# Nanobody edits at the surface of a rhodanese-like protein

## The starting interface

The target was a rhodanese-like domain-containing protein from Cyanophyceae, and the binder was a nanobody. All structures and binding outcomes described here were computed, not measured.

Target sequence: MSGINEGIEAAKQPARQATPAPAKFDTVSSASDLKSRLDWGEPALTIIDVRDRDAFNEERIMGAVSMPSEELVDRAPETLEPNRDIYVYGDSDELTSQAAMQLSDAGFKKVSALRGGLPAWKAIGGTTEGRVR

Starting nanobody: QVQLQESGGGLVQAGGSLRLSCAASGSISSLNPMGWYRQAPGKEREFVAAINSNDFIIYADSVKGRFTISRDNAKNTVYLQMNSLKPEDTAVYYCAVWDRRLGRFAYWGQGTQVTVSS

Predicted structure:
Amino acid sequence: MSGINEGIEAAKQPARQATPAPAKFDTVSSASDLKSRLDWGEPALTIIDVRDRDAFNEERIMGAVSMPSEELVDRAPETLEPNRDIYVYGDSDELTSQAAMQLSDAGFKKVSALRGGLPAWKAIGGTTEGRVR
Amino acid sequence: QVQLQESGGGLVQAGGSLRLSCAASGSISSLNPMGWYRQAPGKEREFVAAINSNDFIIYADSVKGRFTISRDNAKNTVYLQMNSLKPEDTAVYYCAVWDRRLGRFAYWGQGTQVTVSS
């Protein structure tokens, strides 16, 4: 029994060292970055949809919270935990980046603009919620 | 009242570099976020980059790795170093300053033309 255990222990360490380092949480993230983290079951993520409520109700990233950009400054401090990783998306990369800046300027340290928004999320097979037809 | 003064635009060949500057003056806090937008002929204005006083920086995907935004808080001045310029970077570049009460960029300069030839 002893020889097998030693080989198993050695194989675990070298295999992990050979893999590329995972992407870090950056101020801009891809849909793939977010989906990978959600697929691993990370519980400390917040997804903020800053589009109009009509767009949110029609279809959104699964688990997203509606916070339209005009309400973001007032509502985020009252509802969001400042030490969670926050992903934000809007109708365009411009609006998304503006929303990320709003959150950062309000004191949130871990904010990422989700590149390509809902369309990019759907393109990689991300799960959505919304009105069923 | 806020005044924004852009400089550093011009004509450059593809692969070249330019450095834009924008000085903000008037009744604006040096802690306000600053950024750059651009508008090419026939296109909507688009976000390029922004920086706040705590060095939170965002780039548009199209410029990440080629452009670097920085600021001098004492001078209320933001810079955009543009490297590896491409013809599709041709646009009027607008400096923008954040209004904290509105929670968005609300003050814009007159713009500076950047033209990248093939």
């Amino acid at each position: 029994m002893s020889g097998i255990n030693e080989g198993i222990e050695a194989a675990k360490q070298p295999a992990r060292q050979a893999t590329p380092a995972p992407a870090k949480f950056d101020t801009v993230s891809s849909a793939s970055d977010l989906k990978s983290r959600l697929d691993w079951g990370e519980p400390a993520l917040t997804i903020i949809d800053v589009r109009d409520r009509d767009a949110f109700n029609e279809e959104r990233i699964m688990g997203a919270v509606s916070m339209p950009s005009e309400e973001l400054v007032d509502r985020a401090p009252e509802t969001l935990e400042p030490n969670r990783d926050i992903y934000v998306y809007g109708d365009s990369d411009e609006l998304t980046s503006q929303a990320a800046m709003q959150l950062s300027d309000a004191g949130f340290k871990k904010v990422s603009a989700l590149r390509g928004g809902l369309p990019a999320w759907k393109a990689i097979g991300g799960t959505t919620e919304g009105r069923v037809r | 009242q806020v005044q924004l003064q852009e400089s550093g635009g011009g004509l450059v060949q593809a692969g070249g570099s330019l450095r834009l500057s924008c000085a903000a003056s008037g009744s604006i806090s040096s802690l306000n976020p600053m950024g750059w937008y651009r508008q090419a002929p026939g296109k909507e204005r688009e976000f390029v980059a922004a920086i706040n006083s705590n060095d939170f920086i965002i780039y548009a995907d199209s410029v990440k790795g080629r452009f670097t935004i920085s600021r001098d808080n004492a001078k209320n001045t933001v810079y955009l170093q543009m490297n590896s310029l491409k013809p599709e970077d041709t646009a009027v570049y607008y400096c923008a300053v954040w209004d904290r009460r509105l929670g968005r960029f609300a003050y814009w300069g007159q713009g500076t033309q950047v033209t990248v030839s093939s």

Residues are numbered sequentially along each chain, without an antibody numbering scheme. The nanobody sat across the target helix spanning Glu94 to Asp105. In CDR1, Pro33 rested against the target's Met101 and Asp105, while Phe56 of CDR2 covered the target's Thr27, Ala100, Met101, Ser104 and Val111. Framework residues Tyr37 and Phe47 met the target's Glu94, and CDR3 approached its Gln98, Gln102 and Asp105. Each candidate was built on and compared with the incumbent, the best design up to that point.

## CDR3 and CDR1 along the helix

Variant p.Trp98Ile/p.Arg100Tyr behaved in the predictions as an improved binder and became the incumbent. In CDR3, Trp98 had touched the target's Gln98, Met101 and Gln102, whereas the smaller isoleucine kept only Gln98. Tyr100 traded arginine's salt bridge to the target's Asp105 for a hydrogen bond and lay against Gln102 and Asp105. Neither edit could be credited alone.

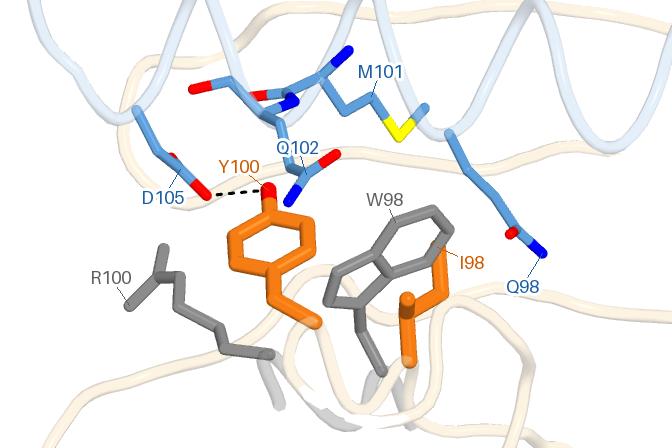
Edits p.Trp98Ile/p.Arg100Tyr near target Gln98, Met101, Gln102 and Asp105, with the old binder laid onto the new pose, old side chains gray, new ones orange and target residues blue. Throughout, dashed lines are the polar contacts of just the one model drawn; the discussion ignores those that don't recur across predictions.

Carrying p.Leu31Phe/p.Tyr100Phe, the nanobody was predicted to bind far more weakly than the incumbent. Leu31 in CDR1 had only grazed the target's Asp105, and Phe100 lacked the hydroxyl with which tyrosine could bond to that residue. The candidate could not be placed reliably on the target, leaving the responsible edit unknown.

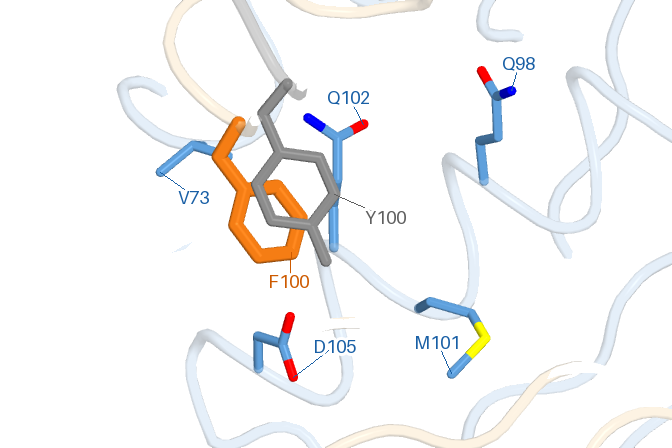
Edit p.Tyr100Phe with target Val73, Gln98, Met101, Gln102 and Asp105.

## CDR2 and CDR3 around target Ser97 and Gln98

The predicted effect of p.Ala50His was a large gain in affinity, and the edit was carried forward. Histidine at this CDR2 position kept alanine's contact with the target's Met101 and added a hydrogen bond to its Ser97. The binder's Phe47 also settled against the target's Glu94 and Ser97. A polar ring long enough to reach the serine plausibly outweighed the polar contacts lost elsewhere.

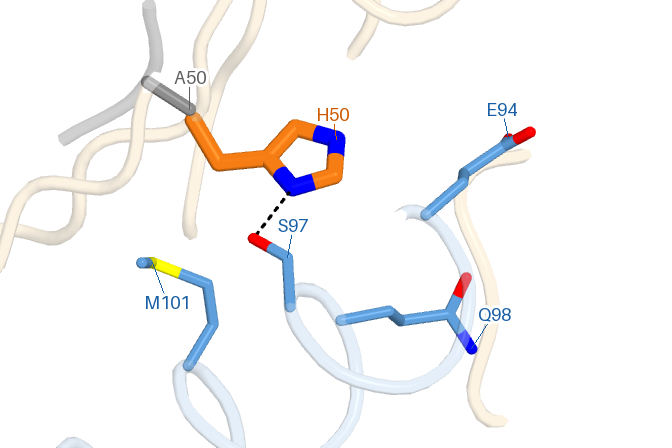
Edit p.Ala50His with target Glu94, Ser97, Gln98 and Met101.

Edit p.Ile98Leu registered as a predicted gain and was retained. Isoleucine in CDR3 had by then rested against the target's Gln102, while leucine only brushed Gln98 and Gln102. The contacts did not explain the improvement.

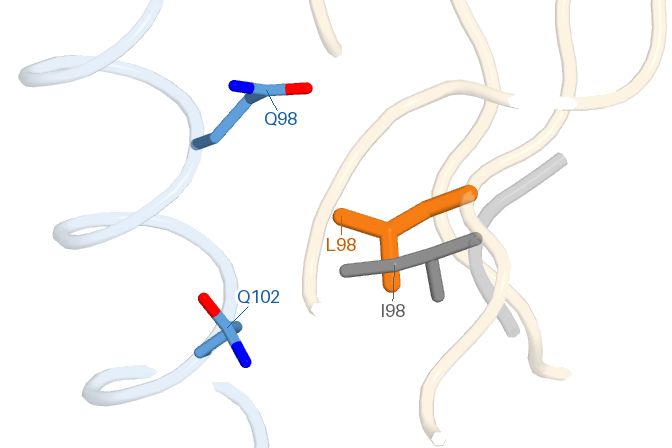
Edit p.Ile98Leu with target Gln98 and Gln102.

Introduced into the incumbent, p.Ile58Phe produced no net change in modelled binding and was not kept. Isoleucine in CDR2 had touched the target's Val28, Ser97 and Met101. The ring gave up Met101 and reached Asp93, Ala113 and Arg115, but the binder's Phe56 lost the target's Ser104 and Val111. These changes may have cancelled out.

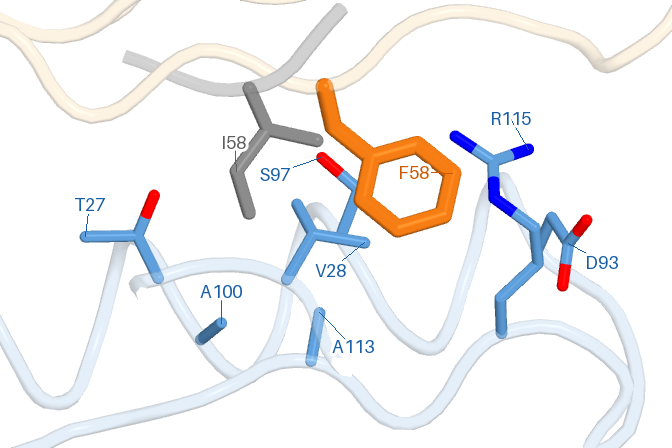
Edit p.Ile58Phe with target Thr27, Val28, Asp93, Ser97, Ala100, Ala113 and Arg115.

Against the incumbent, p.His50Phe was predicted to be far worse. Phenylalanine lay against the target's Ser97, Gln98 and Met101 but could not reproduce histidine's hydrogen bond to Ser97. Together with the alanine result, this suggested that the site rewarded a polar partner rather than bulk alone.

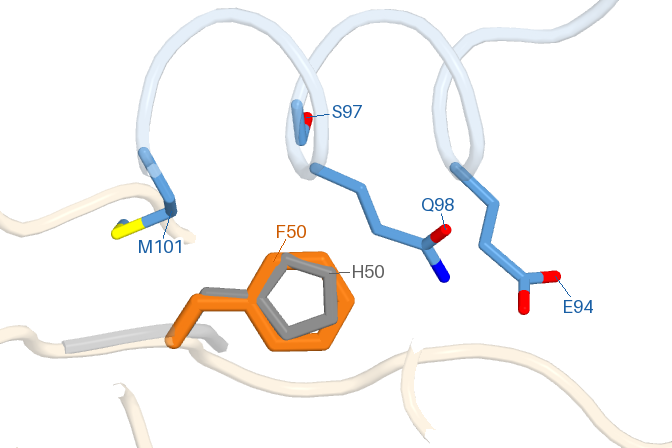
Edit p.His50Phe with target Glu94, Ser97, Gln98 and Met101.

Variant p.Gly103Leu/p.Phe105Tyr was modelled as a severely compromised binder. In CDR3, Leu103 added bulk yet made only glancing contact with the target's Ser69, Gln98 and Gln102, and Tyr105 loosened phenylalanine's hold on Gln98. The framework's Tyr37 and Phe47 both lost the target's Glu94. The binder may have shifted, through either edit or both.

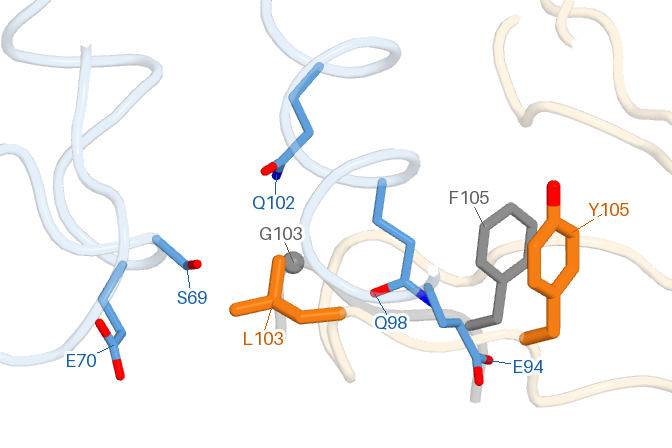
Edits p.Gly103Leu/p.Phe105Tyr with target Ser69, Glu70, Glu94, Gln98 and Gln102.

## CDR2 and CDR1 around target Met101 to Asp105

With p.Asn52Tyr, the predicted interaction was much weaker than the incumbent's. Asparagine in CDR2 had nestled against the target's Met101 and Asp105, hydrogen bonding to Ser104 and Asp105. No dependable binding position emerged with tyrosine, whose ring was probably too large for this space.

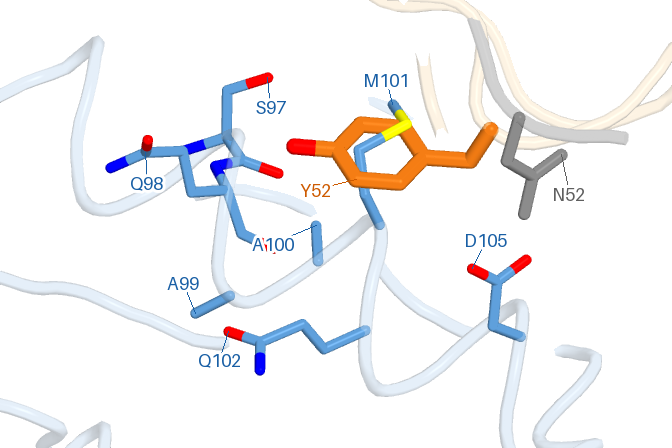
Edit p.Asn52Tyr, with the variant laid onto the earlier design's pose, near target residues Ser97 through Gln102 and Asp105.

The computed effect of p.Asn52Ser was a gain in affinity, making this candidate the incumbent. Serine kept only the hydrogen bond to the target's Ser104. However, the binder's Ser53 now bonded to the target's Asp105 through both backbone and side chain, and Asn54 bonded to the backbone of Ser104. A smaller residue may have let the loop settle closer to the helix.

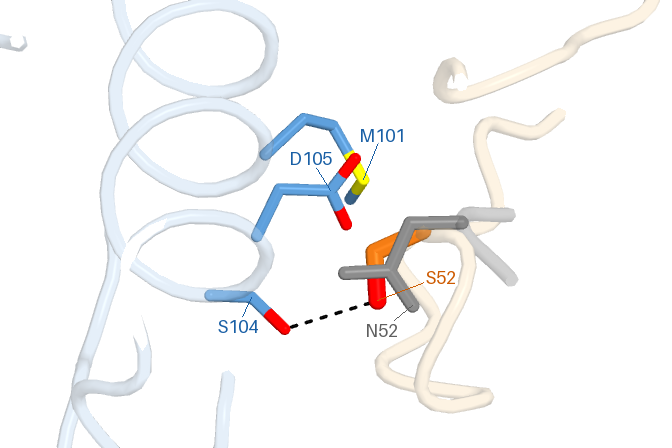
Edit p.Asn52Ser with target Met101, Ser104 and Asp105.

Edit p.Pro33Leu registered as a large predicted loss. Proline in CDR1 had rested against the target's Met101 and Asp105, whereas leucine exchanged Asp105 for Gln102. The binder's Ser52 lost its bond to the target's Ser104, and Tyr100 lost its bond to Gln102, suggesting that the longer side chain disturbed the adjacent loops.

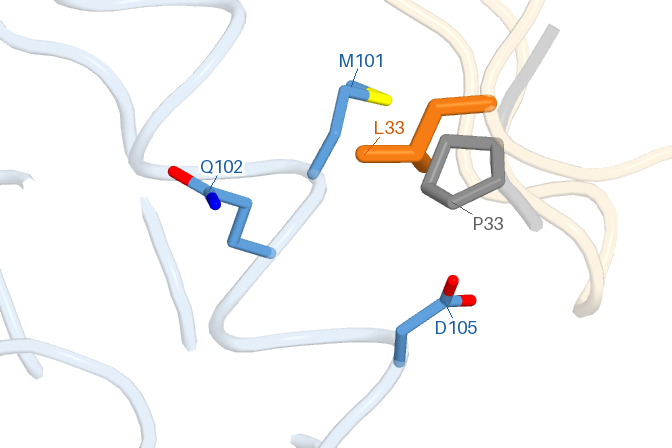
Edit p.Pro33Leu with target Met101, Gln102 and Asp105.

Placed in the incumbent, p.Pro33Arg produced a large loss in modelled binding. Arginine formed a salt bridge with the target's Asp105 but abandoned Met101. Like charges also drew close, with the binder's Asp61 near the target's Asp93 and its Lys64 near the target's Arg115. Both replacements suggested that proline's compact, rigid ring mattered here.

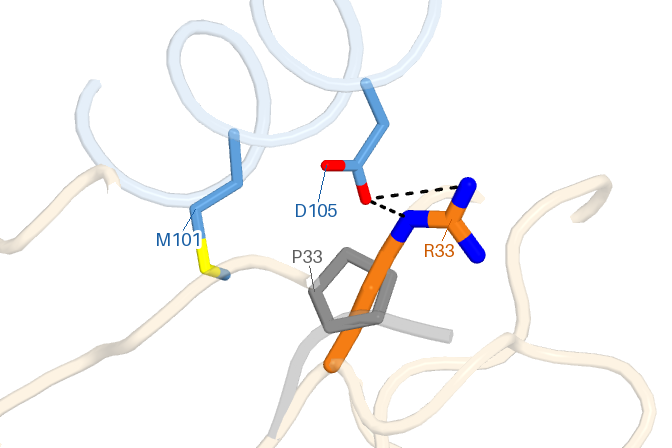
Edit p.Pro33Arg with target Met101 and Asp105.

## CDR3 beside target Gln102

Relative to the incumbent, p.Arg104Gly was predicted to be worse. Both residues only skimmed the target's Gln98, but the binder's Tyr100 lost its hydrogen bonds to the target's Gln102 and Ala106. Glycine's flexibility may have loosened the CDR3 conformation that supported them.

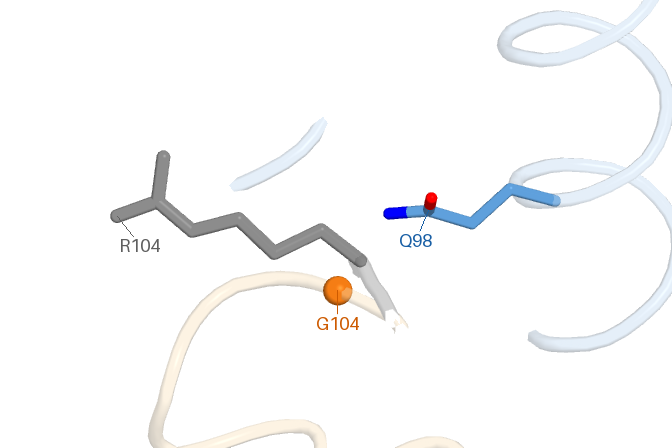
Edit p.Arg104Gly with target Gln98.

Variant p.Tyr100Asn was predicted to bind about as well as the incumbent and was not adopted. Tyrosine had lain against the target's Val73, Gln102 and Asp105, bonding to Gln102 through its own backbone and to the backbone of Ala106. Asparagine held no lasting contact. New contacts from the binder's Phe47 and His50 to the target's Ser97 may have compensated.

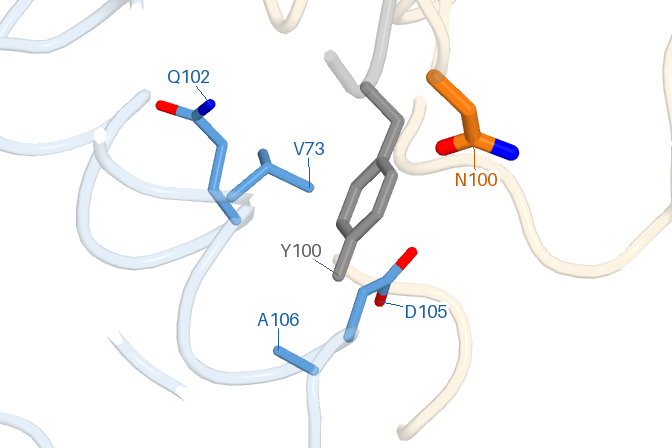
Edit p.Tyr100Asn with target Val73, Gln102, Asp105 and Ala106.

Carrying p.Tyr100Lys/p.Gly103Gln, the nanobody roughly matched the incumbent in predicted binding, and neither edit was kept. Lysine replaced tyrosine's contacts with a salt bridge to the target's Asp105. Gln103 reached the target's Val73 and hydrogen bonded to Gln98 and Gln102, which glycine had only grazed. The binder's Ser53 lost its backbone bond to Asp105, and the exchanges brought no net benefit.

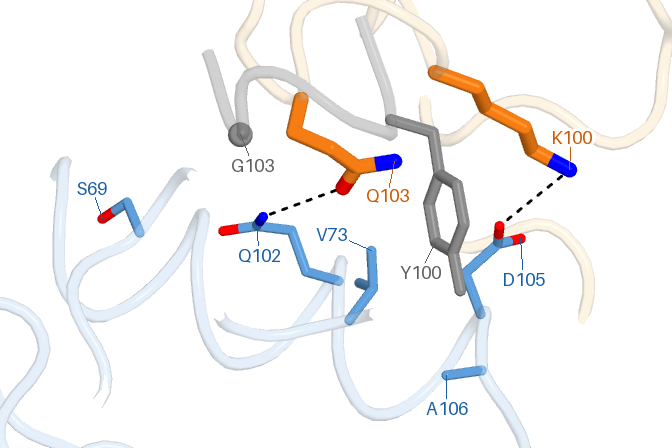
Edits p.Tyr100Lys/p.Gly103Gln with target Ser69, Val73, Gln102, Asp105 and Ala106.

The predicted effect of p.Tyr100Ile was no real difference, and the incumbent stood. Isoleucine preserved the backbone bond to the target's Gln102 and the contacts with Gln102 and Asp105, while losing Val73 and Ala106. Tyrosine's longer reach therefore appeared dispensable.

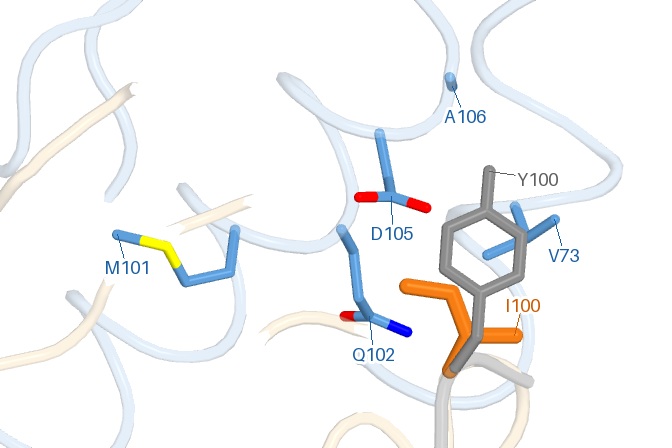
Edit p.Tyr100Ile with target Val73, Met101, Gln102, Asp105 and Ala106.

## The resulting design and the target's preferences

The best design overall carried p.Ala50His/p.Asn52Ser/p.Trp98Leu/p.Arg100Tyr. It was predicted to bind far better than the starting nanobody, with a confidently modelled interface.

Final nanobody: QVQLQESGGGLVQAGGSLRLSCAASGSISSLNPMGWYRQAPGKEREFVAHISSNDFIIYADSVKGRFTISRDNAKNTVYLQMNSLKPEDTAVYYCAVLDYRLGRFAYWGQGTQVTVSS

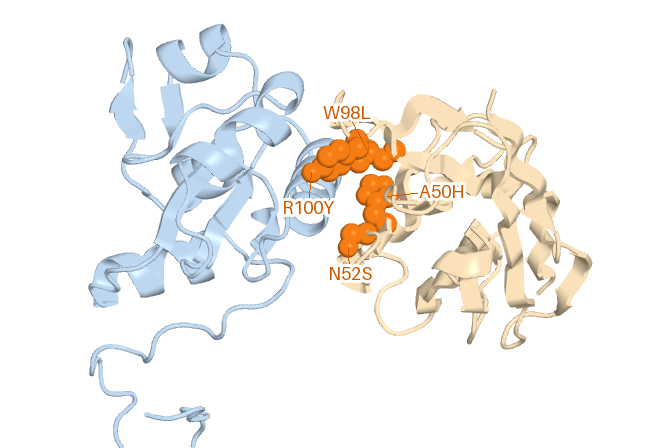
The whole final complex, with the target pale blue, the binder pale orange and side chains that differ from the start as orange spheres.

The predictions favored a binder that covered the target's Met101 with nonpolar groups and supplied hydrogen bonds to nearby Ser97, Ser104 and Asp105. On the binder, this meant compact proline at 33, a polar ring such as histidine at 50, and small, polar serine at 52, with Phe56 and Ile58 completing the cover. Leucine was preferred to isoleucine at 98, while 58 tolerated phenylalanine and 100 accepted varied side chains. At the edges, the binder's Tyr37 and Phe47 held the target's Glu94, and its Asp61 and Arg101 paired with the target's Arg115 and Asp74, respectively.

The predictions disfavored longer side chains at binder position 33, a bulky ring at 52, a nonpolar ring at 50 and glycine at 104. The pairs p.Leu31Phe/p.Tyr100Phe and p.Gly103Leu/p.Phe105Tyr were also strongly disfavored. A salt bridge to the target's Asp105 was not in itself enough to improve predicted binding.